Designing a minibinder against an Opitutae translational repressor

A phenylalanine on a loop, neighbouring an isolated stretch of small residues, marks this site on the cytotoxic translational repressor of a toxin-antitoxin stability system from Opitutae. Every structure and binding call here is predicted, not measured.

Target sequence: MYKVRISEQVEFFLRTLPPGPKHAVREAVARLASQKGQIKALENELSGFWRLRVGRYRVIFTYARPMTIDCLFAEERKLVYEVFGELMKEKLQGQQEKE

The starting binder, with 86 residues, is the first lead: MSARERLEELIREKFRELLRYFRENPDLPFEVKKEILEMFFELVGEVLAEVSEEALERREERREAAFEEFRAEREELVERFRRRRQ

Predicted complex (target, then binder):
């Protein structure tokens, strides 16, 4: 199982959430230890980085040695979605985001 | 346009700029890009901590300066990486 670490930004983001969404995001992040959840590898300029989807939230993470997952960023989908779409237009427009 | 909306647009602009920087500097290895992104995301978290329209208005110029400081720190990090490769 992977050790899951979260950044200061992710800690702060979790503190801003109401209890329900906070629990959901925390649970989904914990499940990364067994590589479960709605996970997708990012491409191009963000190759080597990954995204976890939790409802309307996104968590950017990466793998580190030994057996470690670093969660670098968490926010609402709306903040970053348009930037991802512009960078990976065919993969982020509709068909690729349904999963 | 509200101060909050301007902040979100600024963040998107700076994120696009950073991703363009990665595209223009393909020699940067993953570990360097990860360090740069960590710095960037921590700054984004700090600027998003502002909660009122008045505070957001008061600190608008500080945010541009903060992103300029980030760019300077990024350049120092990249310069150190490139010197060690020579």
């Amino acid at each position: 199982m992977y050790k899951v670490r979260i950044s200061e930004q992710v800690e702060f983001f979790l503190r801003t959430l109401p209890p329900g969404p906070k629990h959901a995001v925390r649970e989904a992040v914990a499940r990364l230890a067994s590589q479960k959840g709605q996970i997708k590898a990012l491409e191009n300029e963000l190759s080597g980085f990954w995204r976890l989807r939790v409802g309307r939230y996104r968590v950017i993470f990466t793998y580190a040695r030994p057996m470690t997952i670093d969660c670098l960023f968490a926010e609402e989908r709306k903040l970053v979605y348009e930037v991802f779409g512009e960078l990976m237009k065919e993969k982020l427009q509709g068909q690729q985001e349904k999963e | 346009m509200s101060a909050r909306e301007r902040l979100e647009e600024l963040i998107r602009e700076k994120f696009r700029e950073l991703l363009r920087y990665f595209r223009e500097n393909p020699d940067l290895p993953f570990e360097v890009k990860k360090e740069i992104l960590e710095m960037f995301f921590e700054l984004v978290g700090e600027v998003l901590a502002e909660v009122s329209e008045e505070a957001l208005e008061r600190r608008e110029e500080r945010r541009e300066a903060a992103f300029e400081e980030f760019r300077a720190e990024r350049e120092e990090l990249v310069e150190r990486f490139r010197r060690r490769r020579q």

Mutations always belong to the binder, and the residues they contact to the target. Each candidate is made from the current lead and compared with it.

Problem: Phe30 rests on Gly48, Phe49 and Thr62, while Glu42 hydrogen-bonds to backbone beside the target's Glu8. Is F30H/E42F predicted to favour or disfavour binding?

Solution: It favours predicted binding and becomes the current lead. His30 keeps the loop contacts and hydrogen-bonds to Thr62. Phe42 lies against target Glu8, giving up backbone bonds but removing a repulsion between acids. Either change could explain the gain.

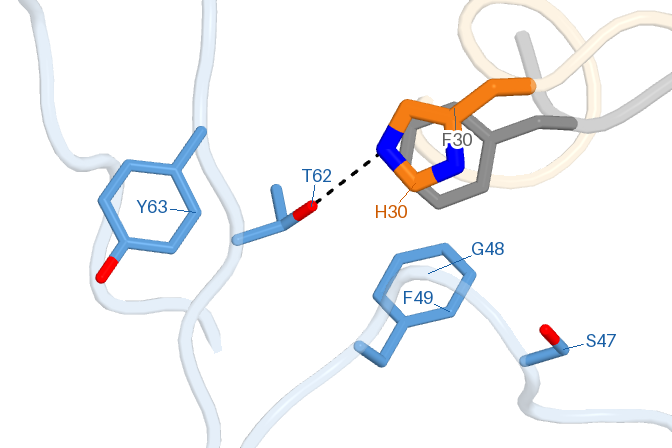
F30H beside target Gly48, Phe49 and Thr62, with the old side chain gray, the new orange and the target blue. Throughout, dashed lines are the polar contacts of just the one model drawn; the text follows the consensus of the predictions, so the two can differ.

Problem: Arg23 pairs with Glu45, Lys33 touches Phe49, Lys34 pairs with Asp70, and Val44 meets Phe73. In the model, does R23K/K33N/K34Q/V44A tighten or loosen the complex?

Solution: It greatly loosens the modelled complex, leaving no reliable placement. Losing the charge facing Asp70 and trimming hydrophobic surface are plausible causes.

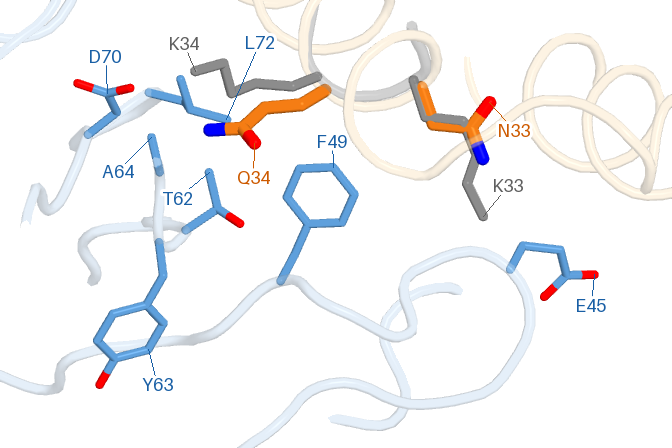
K34Q and K33N, overlaid on the lead's pose, near target Phe49 and Asp70.

Problem: Arg4 grazes Leu79, Arg12 hydrogen-bonds to the Glu82 backbone, Leu19 lies against Glu45 and Leu46, and Glu31 brushes Ala64. Would R4W/R12N/L19N/E31M make a poorer predicted binder?

Solution: Yes, a far poorer one, which the model cannot dock convincingly. Asparagine probably lacks both arginine's reach and leucine's oily surface.

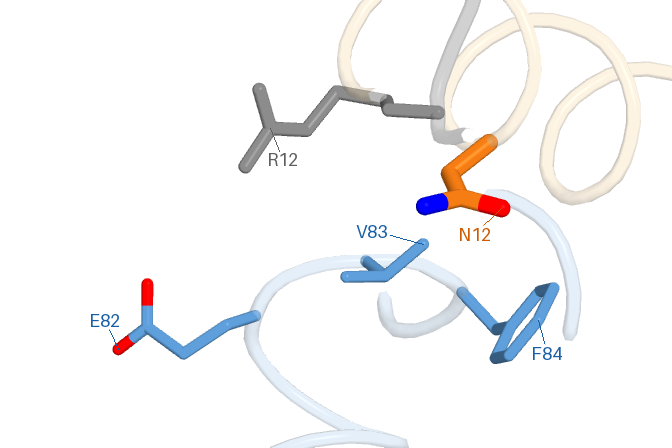
R12N, overlaid on the lead's pose, near target Glu82 and Val83.

Problem: On the binder's second helix, Phe41 covers Leu72, Phe73 and Phe84, Phe42 meets target Glu8, Val44 meets Phe73, and Leu48 meets Leu79. Is F41V/F42L/V44T/L48V expected to favour binding?

Solution: It strongly disfavours predicted binding, and the pose becomes uncertain. Smaller or more polar side chains likely leave this hydrophobic patch poorly covered.

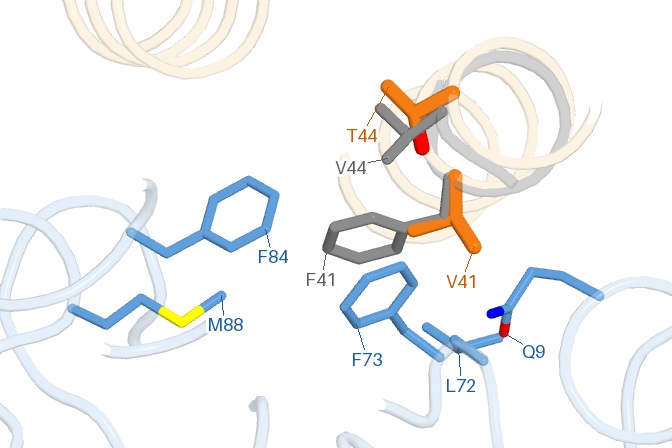
F41V and V44T, overlaid on the lead's pose, near target Leu72, Phe73 and Phe84.

Problem: Arg4 grazes Leu79, Arg12 bonds to Glu82, Phe15 nestles against Phe84, Leu87 and Met88, and Phe41 covers the Leu72 patch. Does R4M/R12H/F15I/F41S tighten or loosen the modelled complex?

Solution: The modelled complex is much looser, with no trustworthy arrangement. Removing both aromatic rings, one for a tiny polar serine, probably hollows out the interface.

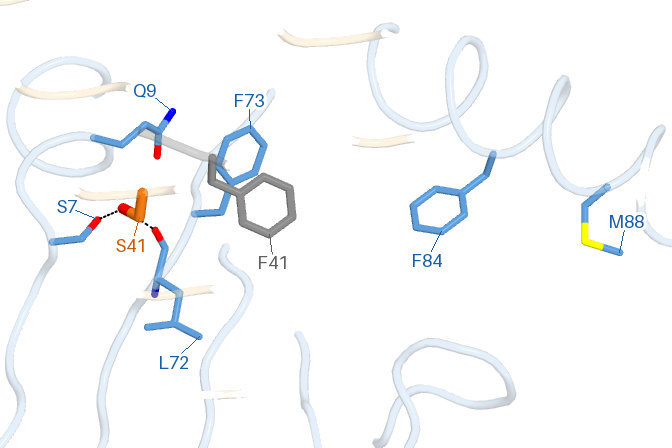
F41S near target Leu72, Phe73 and Phe84.

Problem: Binder Glu8 touches Val83, Leu37 meets Leu46 and Phe49, Phe41 covers the Leu72 patch, and Val51 has no regular partner. Would E8I/L37F/F41L/V51T make a poorer predicted binder?

Solution: No, a better one, and it becomes the current lead. Ile8 contacts Glu82 and Val83, Phe37 and Leu41 keep their predecessors' partners, and Thr51 stays unengaged. Binder Arg4 and Arg12 gain salt bridges to Glu82 and Glu86. Removing an acid near these glutamates may help, though no mutation is tested alone.

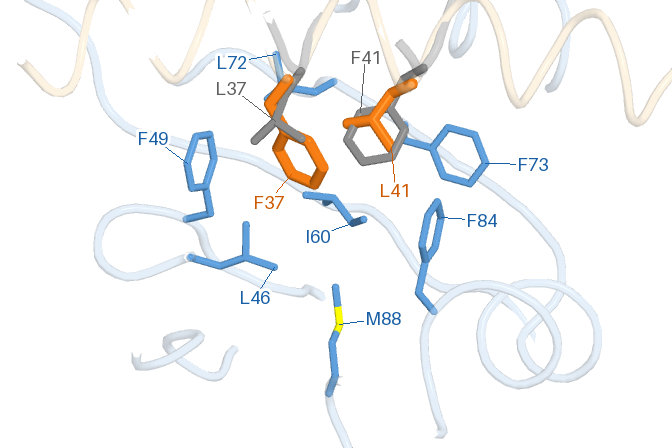
F41L and L37F among target Leu46, Phe49, Leu72, Phe73 and Phe84.

Problem: Phe15 touches Leu46, Phe84, Leu87 and Met88, and Leu41 touches Leu72, Phe73 and Phe84. Does F15W/L41I favour or disfavour predicted binding?

Solution: It heavily disfavours predicted binding. Ile41 keeps the same partners, but Trp15 misses Met88, and binder Ile8 and Arg12 lose contacts. The larger ring may displace the first helix, or isoleucine's branching may fit badly.

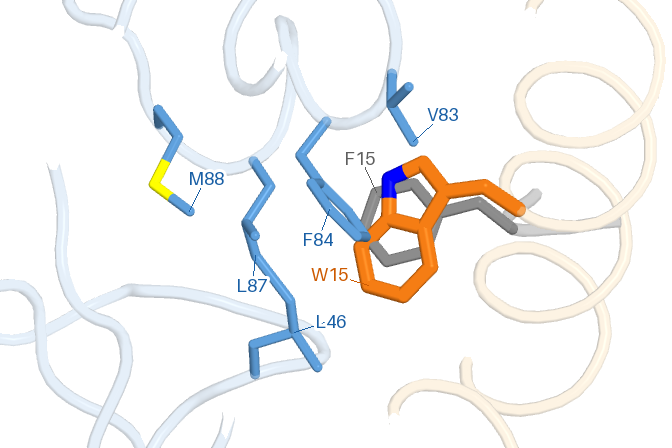
F15W among target Leu46, Phe84, Leu87 and Met88.

Problem: Arg4 pairs with Glu82, Leu19 meets Glu45 and Leu46, Lys33 skims the Phe49 loop, and Phe40 grazes Phe84. In the model, does R4E/L19F/K33R/F40H tighten or loosen the complex?

Solution: It loosens the modelled complex considerably. Phe19 trades Glu45 for Phe84 and Leu87, and Arg33 bonds to the Ser47 backbone, but Glu4 and His40 make no lasting contact. Reversing the charge facing Glu82 may outweigh the additions.

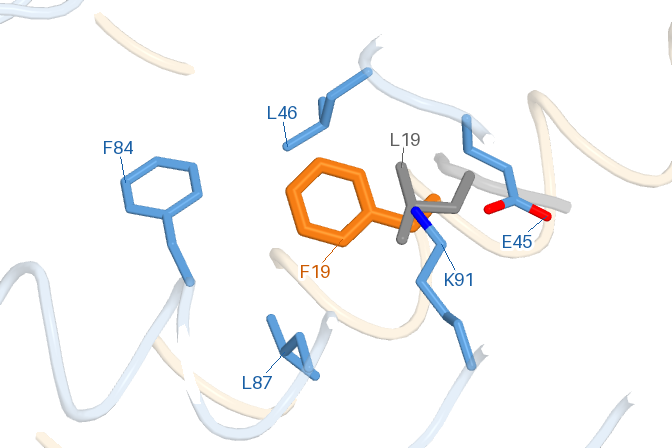
L19F near target Glu45, Leu46, Phe84 and Leu87.

Problem: Arg16 leans on Leu87, Phe22 on Leu46, Arg23 pairs with Glu45, and Leu48 brushes Leu79. With R16L/F22M/R23I/L48Y, would predicted binding be poorer?

Solution: Yes, far poorer, and the binder's position is unresolved. Isoleucine cannot form the Glu45 salt bridge, one possible cause among several.

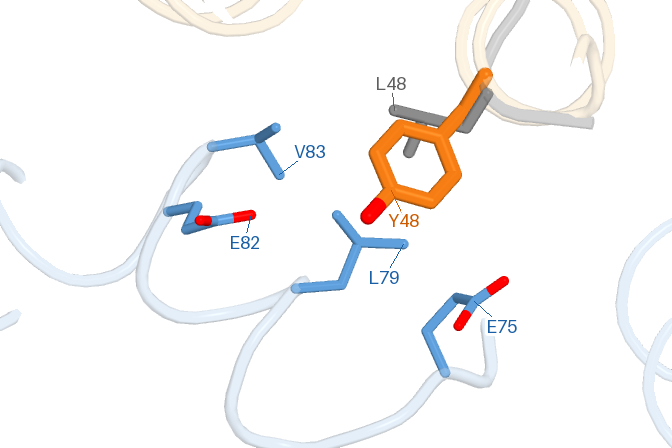
L48Y, overlaid on the lead's pose, near target Glu75 and Leu79.

Problem: Leu19 and Phe37 both touch Leu46, and respectively Glu45 and Phe49. Is L19N/F37V expected to favour or disfavour binding?

Solution: It strongly disfavours predicted binding. Asn19 retains only Glu45 and Val37 only Phe49. Binder Phe22 also leaves Leu46, and Arg23 loses its salt bridge. Uncovering Leu46 is the likely cost.

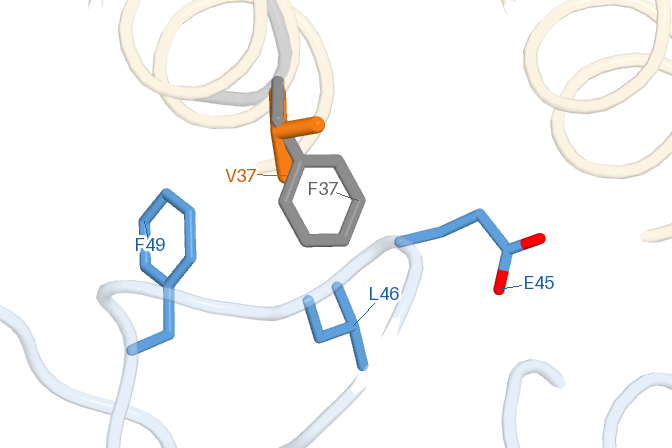
F37V near target Leu46 and Phe49, with the old binder overlaid on the new pose.

Problem: Phe22 meets Leu46, Arg23 pairs with Glu45, Glu31 lacks a consistent partner, and Leu41 covers the Leu72 patch. Does F22Y/R23K/E31A/L41Q tighten or loosen the modelled complex?

Solution: It loosens the modelled complex greatly, leaving no dependable pose. Glutamine's amide probably suits these hydrophobic neighbours poorly.

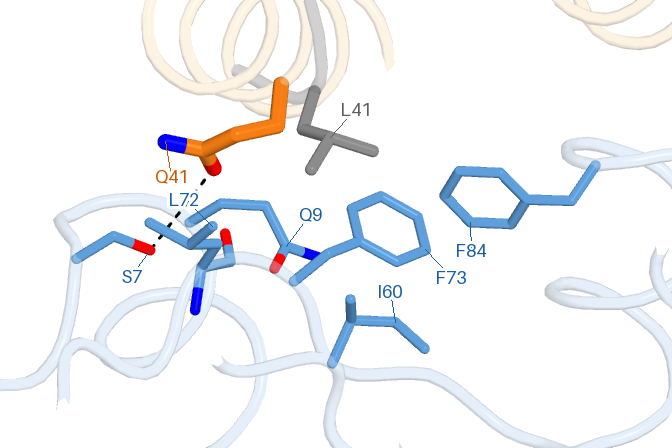
L41Q near target Leu72, Phe73 and Phe84.

Problem: Ile11 rests on Val83, and Phe40 grazes Phe84. Would I11L/F40Y make a poorer predicted binder?

Solution: No, about as good as before, so the current lead stays. Leu11 keeps Val83 and Tyr40 settles against Phe84, while gains and losses elsewhere seem to cancel.

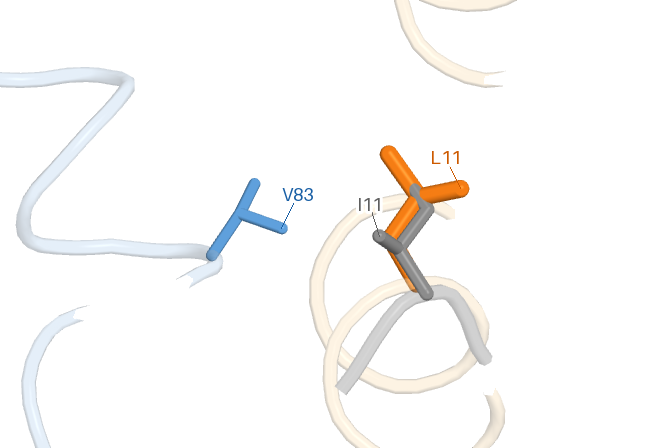
I11L beside target Val83.

Problem: Arg4 pairs with Glu82, Ile11 meets Val83, Phe40 grazes Phe84, and Val44 touches Phe73 and Phe84. Does R4V/I11V/F40H/V44I favour or disfavour predicted binding?

Solution: It markedly disfavours predicted binding. Val4, Val11 and His40 make no sustained contact, and Ile44 keeps only Phe73. The shorter side chains likely fall short of the target helix bearing Glu82 and Val83.

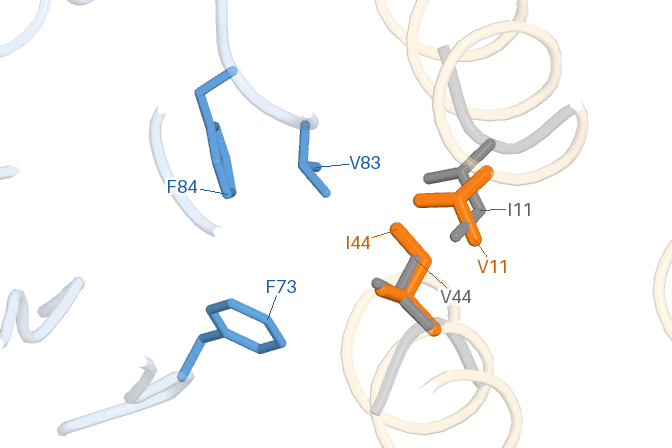
V44I and I11V near target Phe73, Val83 and Phe84.

Problem: Ile11 meets Val83, and Phe37 spans Leu46 and Phe49. In the model, does I11L/F37M tighten or loosen the complex?

Solution: Neither; the modelled complex is about as tight, and the current lead stays. Both replacements keep their partners, suggesting that position 37 needs hydrophobic reach more than a ring.

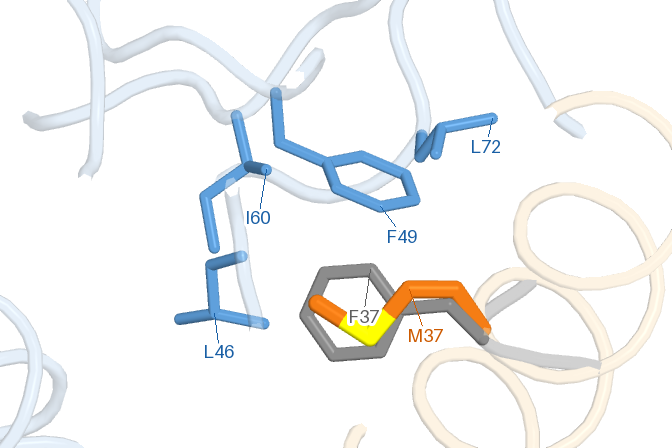
F37M near target Leu46 and Phe49.

Problem: Arg23 pairs with Glu45, and Ala49 brushes target Phe12. Suppose R23H/A49M were present. Would predicted binding be poorer?

Solution: Yes, much poorer. Met49 now presses on Phe12, but His23 only skims Glu45. Short and mostly uncharged, histidine probably cannot replace the salt bridge, though methionine's bulk might also hurt.

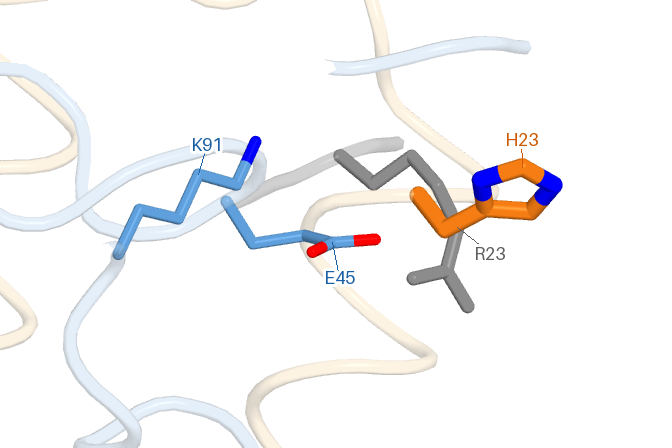
R23H near target Glu45 and Lys91.

Problem: Lys34 lies across Phe49 and Thr62 and pairs with Asp70, Leu41 and Val44 share Phe73 and Phe84, and Leu48 brushes Leu79. Is K34Y/L41I/V44F/L48M expected to favour or disfavour binding?

Solution: It strongly disfavours predicted binding, and no credible pose emerges. Tyrosine forfeits the charge facing Asp70, and Phe44 may crowd the target's rings.

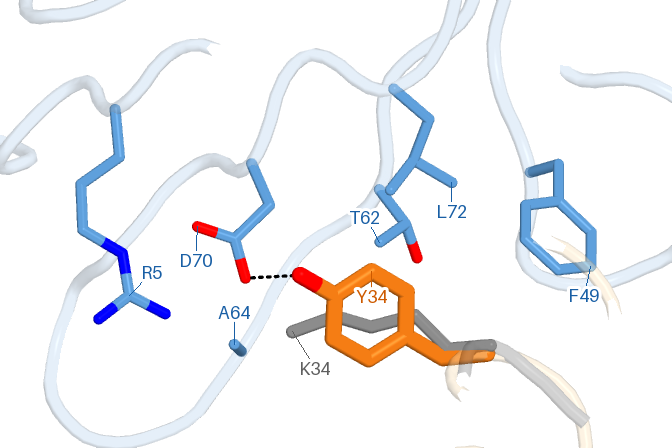
K34Y near target Phe49, Thr62 and Asp70.

The best design overall carries E8I/F30H/L37F/F41L/E42F/V51T. It is predicted to bind far better than the start, with a confidently modelled interface.

Final sequence: MSARERLIELIREKFRELLRYFRENPDLPHEVKKEIFEMFLFLVGEVLAETSEEALERREERREAAFEEFRAEREELVERFRRRRQ

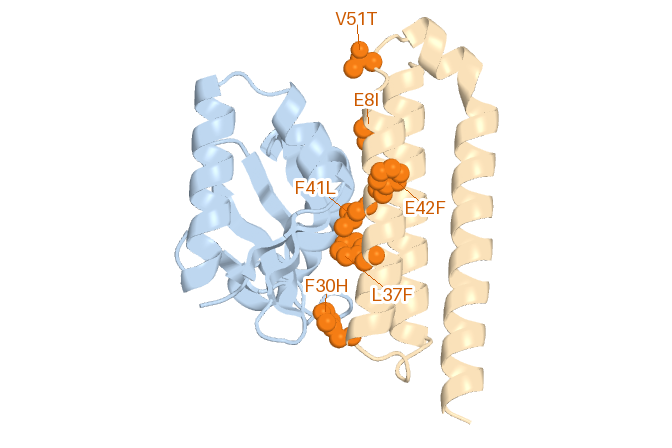
The final complex, target pale blue and binder pale orange, with side chains that differ from the start as orange spheres.

What does this target want? Mutations come in groups, so single-position preferences are inferences. The predictions favour a hydrophobic centre: binder Phe15 against target Phe84, Leu87 and Met88; Leu19, Phe22 and a long nonpolar residue at 37 around target Leu46; and Leu41 with Val44 over target Phe73 and Phe84. Isoleucine or leucine at binder position 11 suits target Val83.

At the rim, they favour positive charges, with binder Arg4, Arg12, Arg23 and Lys34 facing target Glu82, Glu86, Glu45 and Asp70 respectively, plus His30 bonding to target Thr62. They disfavour candidates that remove those charges, put acids near the target's glutamates, shorten position 37 to valine, resize positions 15 or 19, or place polar or beta-branched side chains at 41.